# Side-chain substitutions in a nanobody against a Pseudomonas PhoU domain-containing protein

The target is a PhoU domain-containing protein from Pseudomonas.

Target sequence, possibly a single domain of the protein: MWMRKRRDSLVQDLYETVEDLRSLGDHLMELSLEMAQNNLPRAAQSTARMVLTVQEREILLRKHADRLSKTGNLGRRVTDHLADRAAGTSSDSRPDN

Starting nanobody, numbered sequentially along the chain: EVQLVESGGRLVRTGGSLRLSCAASYFTLDIMSMGWFRQAPGKEREVVAAINGHDGSTTHASFVKGRFTISRDNAKNTVYLQMNSLKPEDTAVYYCAAVTFPGSIGDWKAFYWGQGTQVTVSS

Computed backbone of the complex, before any changes:
């Protein structure tokens, strides 16, 4: 019970961090474009490089969160109907491509 | 100033081939992920293909199924779309865009667009 609750809290914290990284990456991209528009080419390119790093960390962390959610939430997966309801939803998510 | 300039769009016959080019300024392609999108009249813009700035890996929409290939030449700072076996359904304005690369084609987000180049495929 206590270890399962701690694991669920950890998984939730990881997903929240993933969303924060996504938001940071989007804001850095917009900032990079603004710097380019103001003729700050070194700053714009440096900021664009940071976006790539943030995206890489987001992808990696989401993989870990998914793995921990799947492993630690077997009972929860049965009751809440699949963390890996893969397509995200039943509508038009494209799970490959 | 950031510019994405598409070129190469024209009228071609069904079964023909065409190569589109997108010359990028300001950002080098090794730090900027790029995509090709298209918009047919009355339809929403849809992603065709994308290339990751970091490692050059590519993703293509399933509806182009090996007929289209995205590539880049970093020395020329140019992204290409090779389009083969063209069909009338491929008629659209094709756009180059700077994108984020979140790992799957459905999650791509475009942040800056070129002006577009018209491709028309006649029967």

All structures and binding effects described here are model predictions, and experiments might show something different.

## Pro102Gly

The first candidate replaces Pro102, in the binder's CDR3 loop, with glycine. The starting design cannot be placed reliably on the target, so the proline has no assignable contacts.

The candidate outperforms the start in silico and becomes the current lead. Gly102 lies at the edge of contact with target Arg22, Glu58 and Ile59. Since it touches so little, the benefit probably comes from the backbone: glycine permits loop conformations that the proline ring forbids.

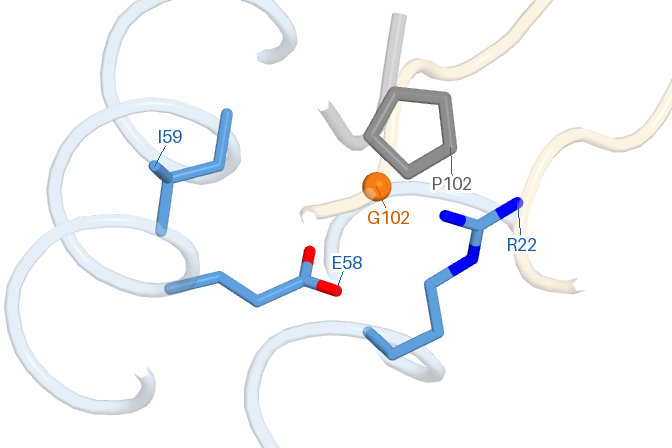
Pro102Gly near target Arg22, Glu58 and Ile59, with the old side chain in gray, the new residue in orange and target residues in blue. Dashes in these pictures mark polar contacts in a single prediction; the text follows the consensus of the predictions, so the two can differ.

## Ile31Val

Binder Ile31, in CDR1, rests against target Gln45, Ala48 and Arg49. Valine keeps its branched, nonpolar character with one carbon fewer.

The substitution is predicted to strengthen binding and is carried forward. Val31 meets Ala48 and Arg49, while binder Thr100 gains a contact with target Gln55. A shorter side chain may let the loops settle more comfortably against the helical surface.

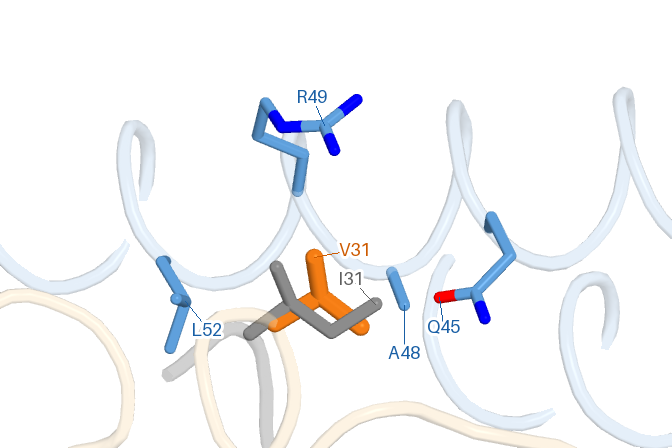
Ile31Val beside target Gln45, Ala48, Arg49 and Leu52.

## Ala98Met

At the base of CDR3, binder Ala98 has no consistent contact with the target. This candidate lengthens it to methionine.

The predicted effect is positive, and Met98 joins Gly102 and Val31 in the current lead. The new side chain only grazes target Leu33, which hardly explains the gain. It may also fill space beneath the binder's loops and support their shape.

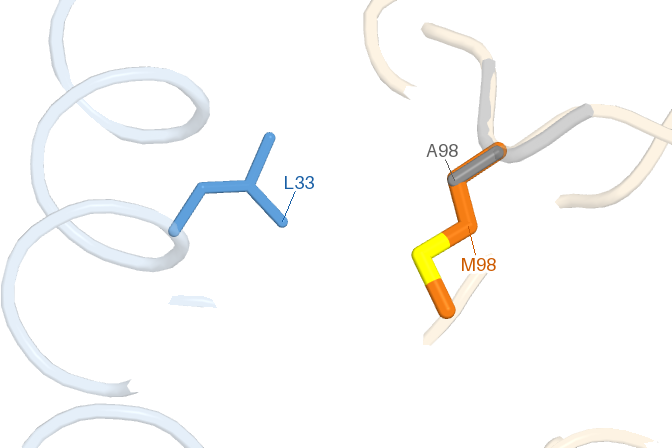
Ala98Met near target Leu33.

## Thr100Asp

Binder Thr100, in CDR3, hydrogen-bonds to target Asp26 and leans on Met29. Aspartate exchanges its hydroxyl and methyl groups for a carboxylate.

This candidate ranks far worse than the current lead and is dropped. No dependable binding arrangement emerges. A likely cause is that a hydrogen-bond donor suited to Asp26 has become a negative charge that repels it, and a poorer neighbor for the nonpolar Met29.

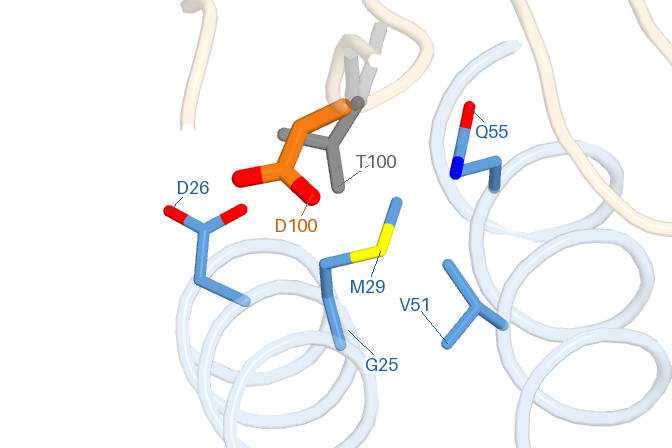
Thr100Asp, with the variant laid onto the earlier design's pose, among target Gly25, Asp26, Met29, Val51 and Gln55.

## Phe101Met

Methionine here replaces binder Phe101, a CDR3 residue that lies against target Gln55 and Ile59 and hydrogen-bonds to Gln55 through its backbone.

Predicted binding is about the same, and the current lead keeps phenylalanine. Met101 preserves the backbone hydrogen bond but loses the close packing. The ring's contacts therefore appear dispensable, at least while the main chain stays in place.

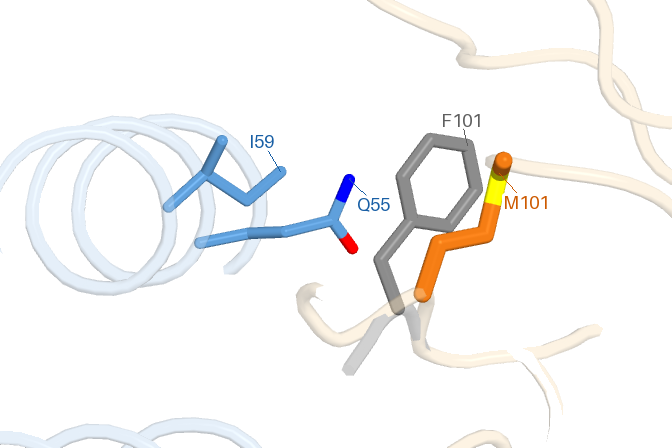
Phe101Met beside target Gln55 and Ile59.

## Met32Phe

In CDR1, binder Met32 nestles against target Met29. Phenylalanine puts a rigid aromatic ring in place of its flexible chain.

The substitution is predicted to destabilize the complex severely and is not kept. Phe32 still contacts Met29 and also reaches target Ala48, but binder Phe27 loses its contact with target Leu33. The ring probably crowds a nonpolar patch that several binder residues share, so an added contact comes at the expense of the overall fit.

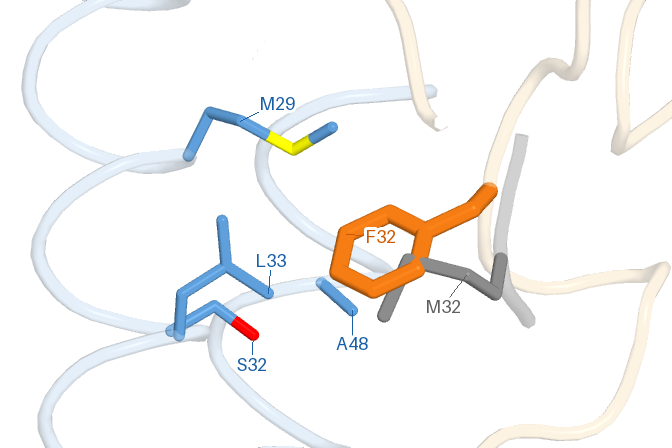
Met32Phe among target Met29, Ser32, Leu33 and Ala48.

## Tyr26Gly

Binder Tyr26, in CDR1, covers target Ala36 and Pro41 and forms a hydrogen bond to the Ala36 backbone. Glycine removes the side chain altogether.

The candidate ranks about level with the current lead, which stays as it is. Gly26 merely brushes target Gln45, and binder Phe27 no longer rests on that residue. Although the tyrosine's contacts look favorable, they seem to contribute little on balance.

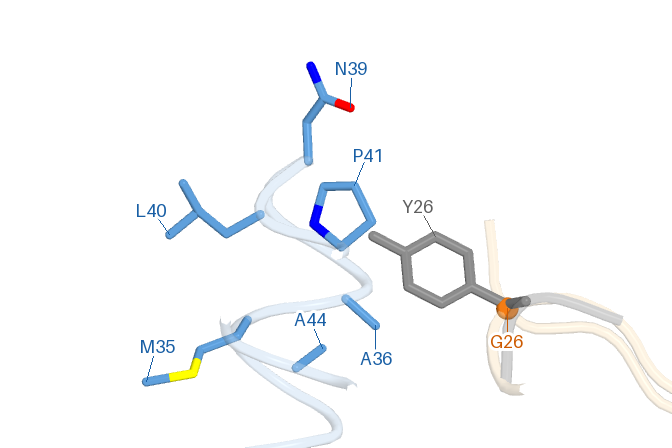
Tyr26Gly near target Met35, Ala36, Asn39, Leu40, Pro41 and Ala44.

## Tyr26Gln

The same binder tyrosine, with its hydrogen bond to target Ala36 and its ring against Ala36 and Pro41, now becomes a flexible, polar glutamine.

The predicted effect is neutral, and tyrosine stays. Gln26 makes only glancing contact with target Ala36, Pro41 and Gln45. Elsewhere, binder Lys109 gains a salt bridge to target Asp26, while binder Asp107 loses its bridge to target Arg22. These changes may offset each other, or neither may matter much.

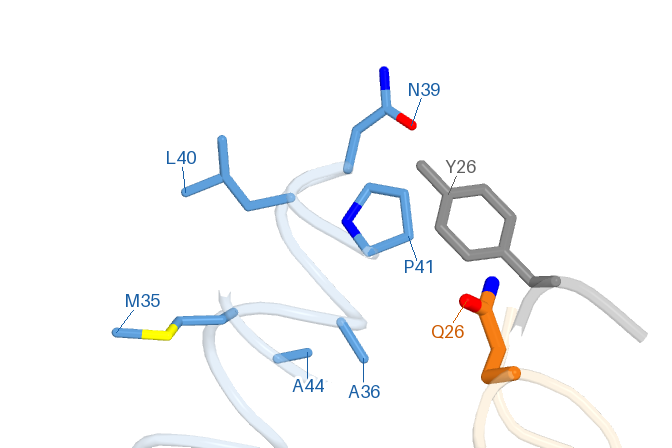
Tyr26Gln beside the target segment that includes Ala36, Asn39 and Pro41.

## Lys109His

Binder Lys109, in CDR3, is only just within reach of target Asp26. Histidine offers a shorter side chain whose ring can both donate and accept hydrogen bonds.

In silico the two designs perform alike, so the current lead is unchanged. His109 sits against target Arg22 and Asp26 and hydrogen-bonds to both. Such bonds may bring little net gain because they replace bonds that the same groups would make with water.

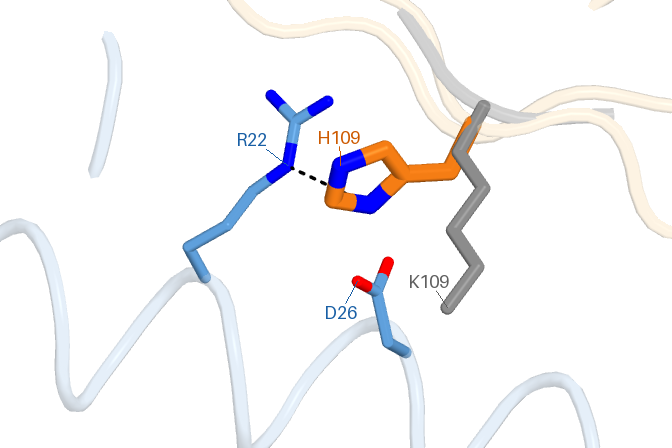
Lys109His with target Arg22 and Asp26.

## Gly53Arg

In CDR2, binder Gly53 lightly touches target Leu52. Arginine introduces a long, positively charged side chain where there was none.

The candidate underperforms in silico by a wide margin and is set aside. It cannot be positioned on the target with confidence, so its contacts are unknown. There may be too little room for arginine beside Leu52, or the loop may need a backbone conformation that favors glycine.

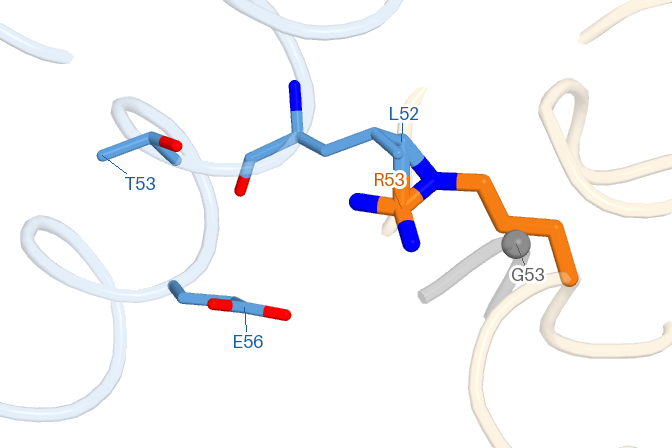
Gly53Arg near target Leu52, Thr53 and Glu56.

## Gly103Val

Binder Gly103, in CDR3, skims target Arg22 and Glu58. Valine adds a compact, branched side chain and restricts the backbone.

The ranking hardly moves, and glycine is retained. Val103 makes contact with target Arg62. There seems to be room for a side chain here, but a small nonpolar group probably gains little from so charged a neighborhood.

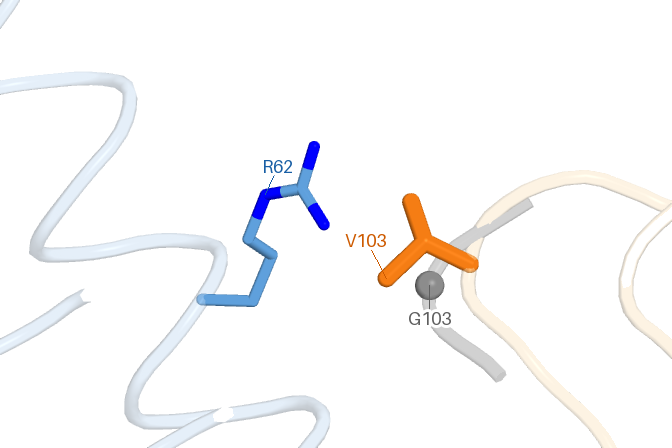
Gly103Val beside target Arg62.

## Tyr26Trp

Tryptophan brings a larger ring system to binder position 26, where tyrosine contacts target Ala36 and Pro41 and hydrogen-bonds to the Ala36 backbone.

The substitution is predicted to weaken binding and is not adopted. Trp26 still covers Ala36 and Pro41, but the hydrogen bond disappears, as does the salt bridge from binder Asp107 to target Arg22. The glutamine candidate loses both without penalty, so those losses do not explain the result. The bulk of the rigid indole is a more plausible cause.

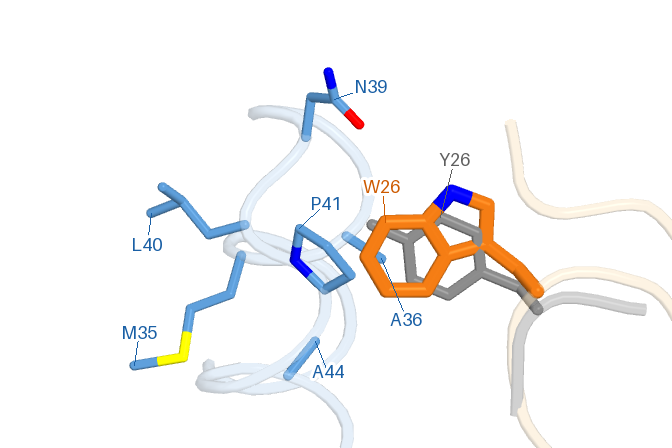
Tyr26Trp near target Met35, Ala36, Leu40 and Pro41.

## Phe27Gln

Binder Phe27, in CDR1, is surrounded by target Ser32, Leu33 and Ala36 from one helix and Ala44, Gln45 and Ala48 from the next. Glutamine replaces its ring with a polar amide.

The predicted effect is strongly negative, and the current lead keeps Phe27. The candidate has no reliable placement on the target. The ring probably serves as an anchor in a largely nonpolar hollow between the helices, where an amide would fill less space and shed water with little compensation.

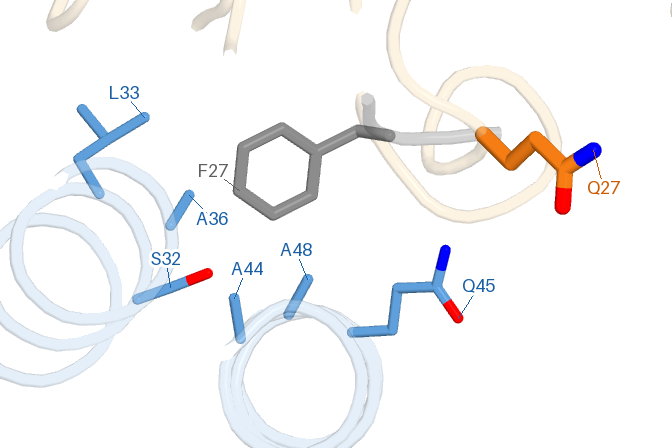
Phe27Gln among target Ser32, Leu33, Ala36, Ala44, Gln45 and Ala48.

## Gly102Glu

Binder Gly102 has only faint contacts with target Arg22, Glu58 and Ile59. This candidate gives the CDR3 position a negatively charged glutamate.

It ranks worse than the current lead, so glycine remains. Glu102 lies against Arg22, forming a salt bridge and a backbone hydrogen bond with it, but also approaches the like charge of target Asp26. The binder shifts on the target, its Asp107 losing the bridge to Arg22 and its Lys109 gaining one to Asp26. Repulsion and reduced backbone freedom may outweigh the new bonds, and a need for that freedom would also fit the poorer result with proline.

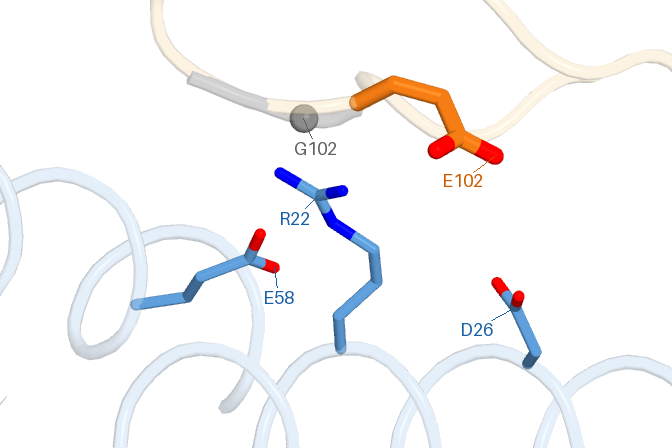
Gly102Glu with target Arg22, Asp26 and Glu58.

## Asp107Asn

In CDR3, binder Asp107 sits against target Arg22 and forms a salt bridge with it. Asparagine has nearly the same shape but no charge.

The predicted stability of the complex is essentially unchanged, and aspartate stays. Asn107 hydrogen-bonds to Arg22, which suggests that a neutral polar partner serves about as well here as an ion pair.

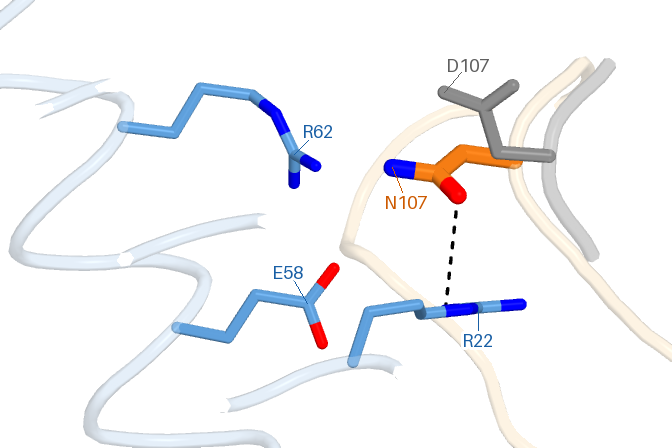
Asp107Asn near target Arg22, Glu58 and Arg62.

## Tyr26Met

Flexible, nonpolar methionine replaces binder Tyr26, which lies over target Ala36 and Pro41 and is hydrogen-bonded to the Ala36 backbone.

The candidate performs on a par with the current lead in silico and does not displace it. Met26 keeps the packing without the hydrogen bond, and binder Asp107 loses its salt bridge to target Arg22. Together with the glycine, glutamine and tryptophan results, this points to a position that accepts varied chemistry up to a limit of size.

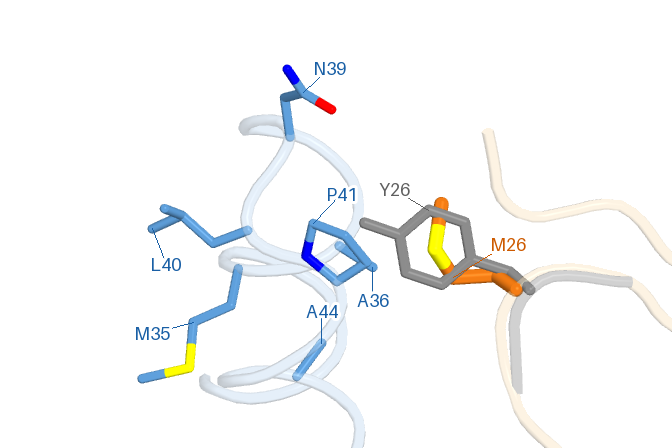
Tyr26Met beside target Ala36, Asn39, Pro41 and Ala44.

## Lys109Arg

Binder Lys109 makes marginal contact with target Asp26. Arginine retains the positive charge and spreads it over a broad guanidinium group.

No clear change in predicted binding follows, and lysine is kept. Arg109 presses against Asp26 and forms a salt bridge with it, but also comes close to the positive target Arg22. With opposite charges side by side on the target, attraction to one may be canceled by repulsion from the other.

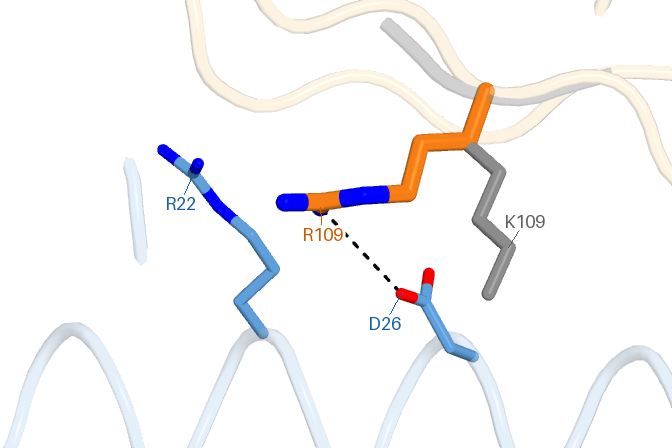
Lys109Arg beside target Arg22 and Asp26.

## His54Met

Binder His54, in CDR2, rests on target Leu52 and Glu56 and hydrogen-bonds to the glutamate. Methionine is of similar size but nonpolar.

The two designs rank about equally, and histidine remains. Met54 contacts both target residues without the hydrogen bond, and the salt bridge between binder Asp107 and target Arg22 is lost. Covering this surface may be enough, with the polar bond adding little.

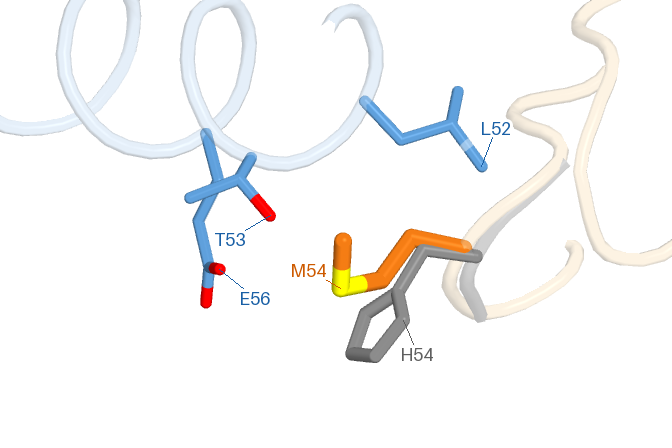
His54Met, with the old binder laid onto the new pose, near target Leu52, Thr53 and Glu56.

## Ile31Val, Ala98Met and Pro102Gly together

The best design overall carries Ile31Val, Ala98Met and Pro102Gly. It ranks far better than the start, and its interface is predicted with moderate confidence.

Final sequence: EVQLVESGGRLVRTGGSLRLSCAASYFTLDVMSMGWFRQAPGKEREVVAAINGHDGSTTHASFVKGRFTISRDNAKNTVYLQMNSLKPEDTAVYYCAMVTFGGSIGDWKAFYWGQGTQVTVSS

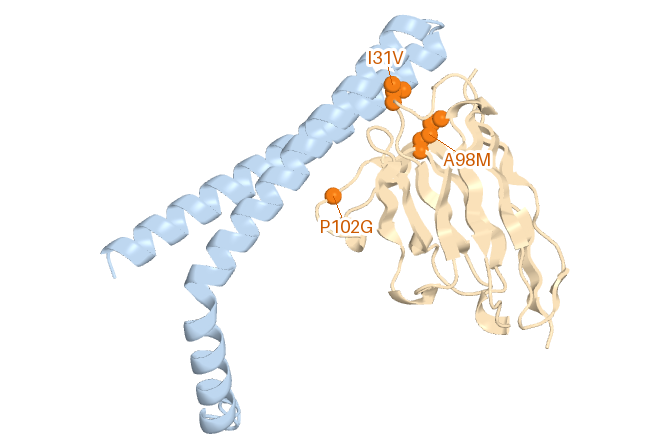
The whole final complex, with the target in pale blue, the binder in pale orange and the side chains that differ from the start as orange spheres.

## What this target wants from a binder

The predictions favor a close nonpolar fit to the helical surface around target Met29, Leu33, Ala36 and Ala48. Binder Phe27 appears to anchor it, with flexible Met32 and compact Val31 alongside and methionine preferred to alanine at position 98. In the modeled complex, binder Thr28 also hydrogen-bonds to target Gln45, binder Phe111 covers target Asp26, Met29 and Glu30, and binder Tyr112 meets target Leu33, although no candidate tests these positions.

In CDR3, the predictions favor threonine at binder position 100, a neutral hydrogen-bond donor facing target Asp26, and glycine at 102. In CDR2, glycine is much preferred to arginine at 53. Binder positions 54, 101, 103, 107 and 109 tolerate the alternatives tried, as does 26 apart from tryptophan. Extra hydrogen bonds or salt bridges to target Arg22 and Asp26 bring no predicted gain.

The features to avoid in the binder are a polar amide at 27, a bulky ring at 32, tryptophan at 26, arginine at 53, proline at 102, and a negative charge at 100 or 102, within reach of target Asp26.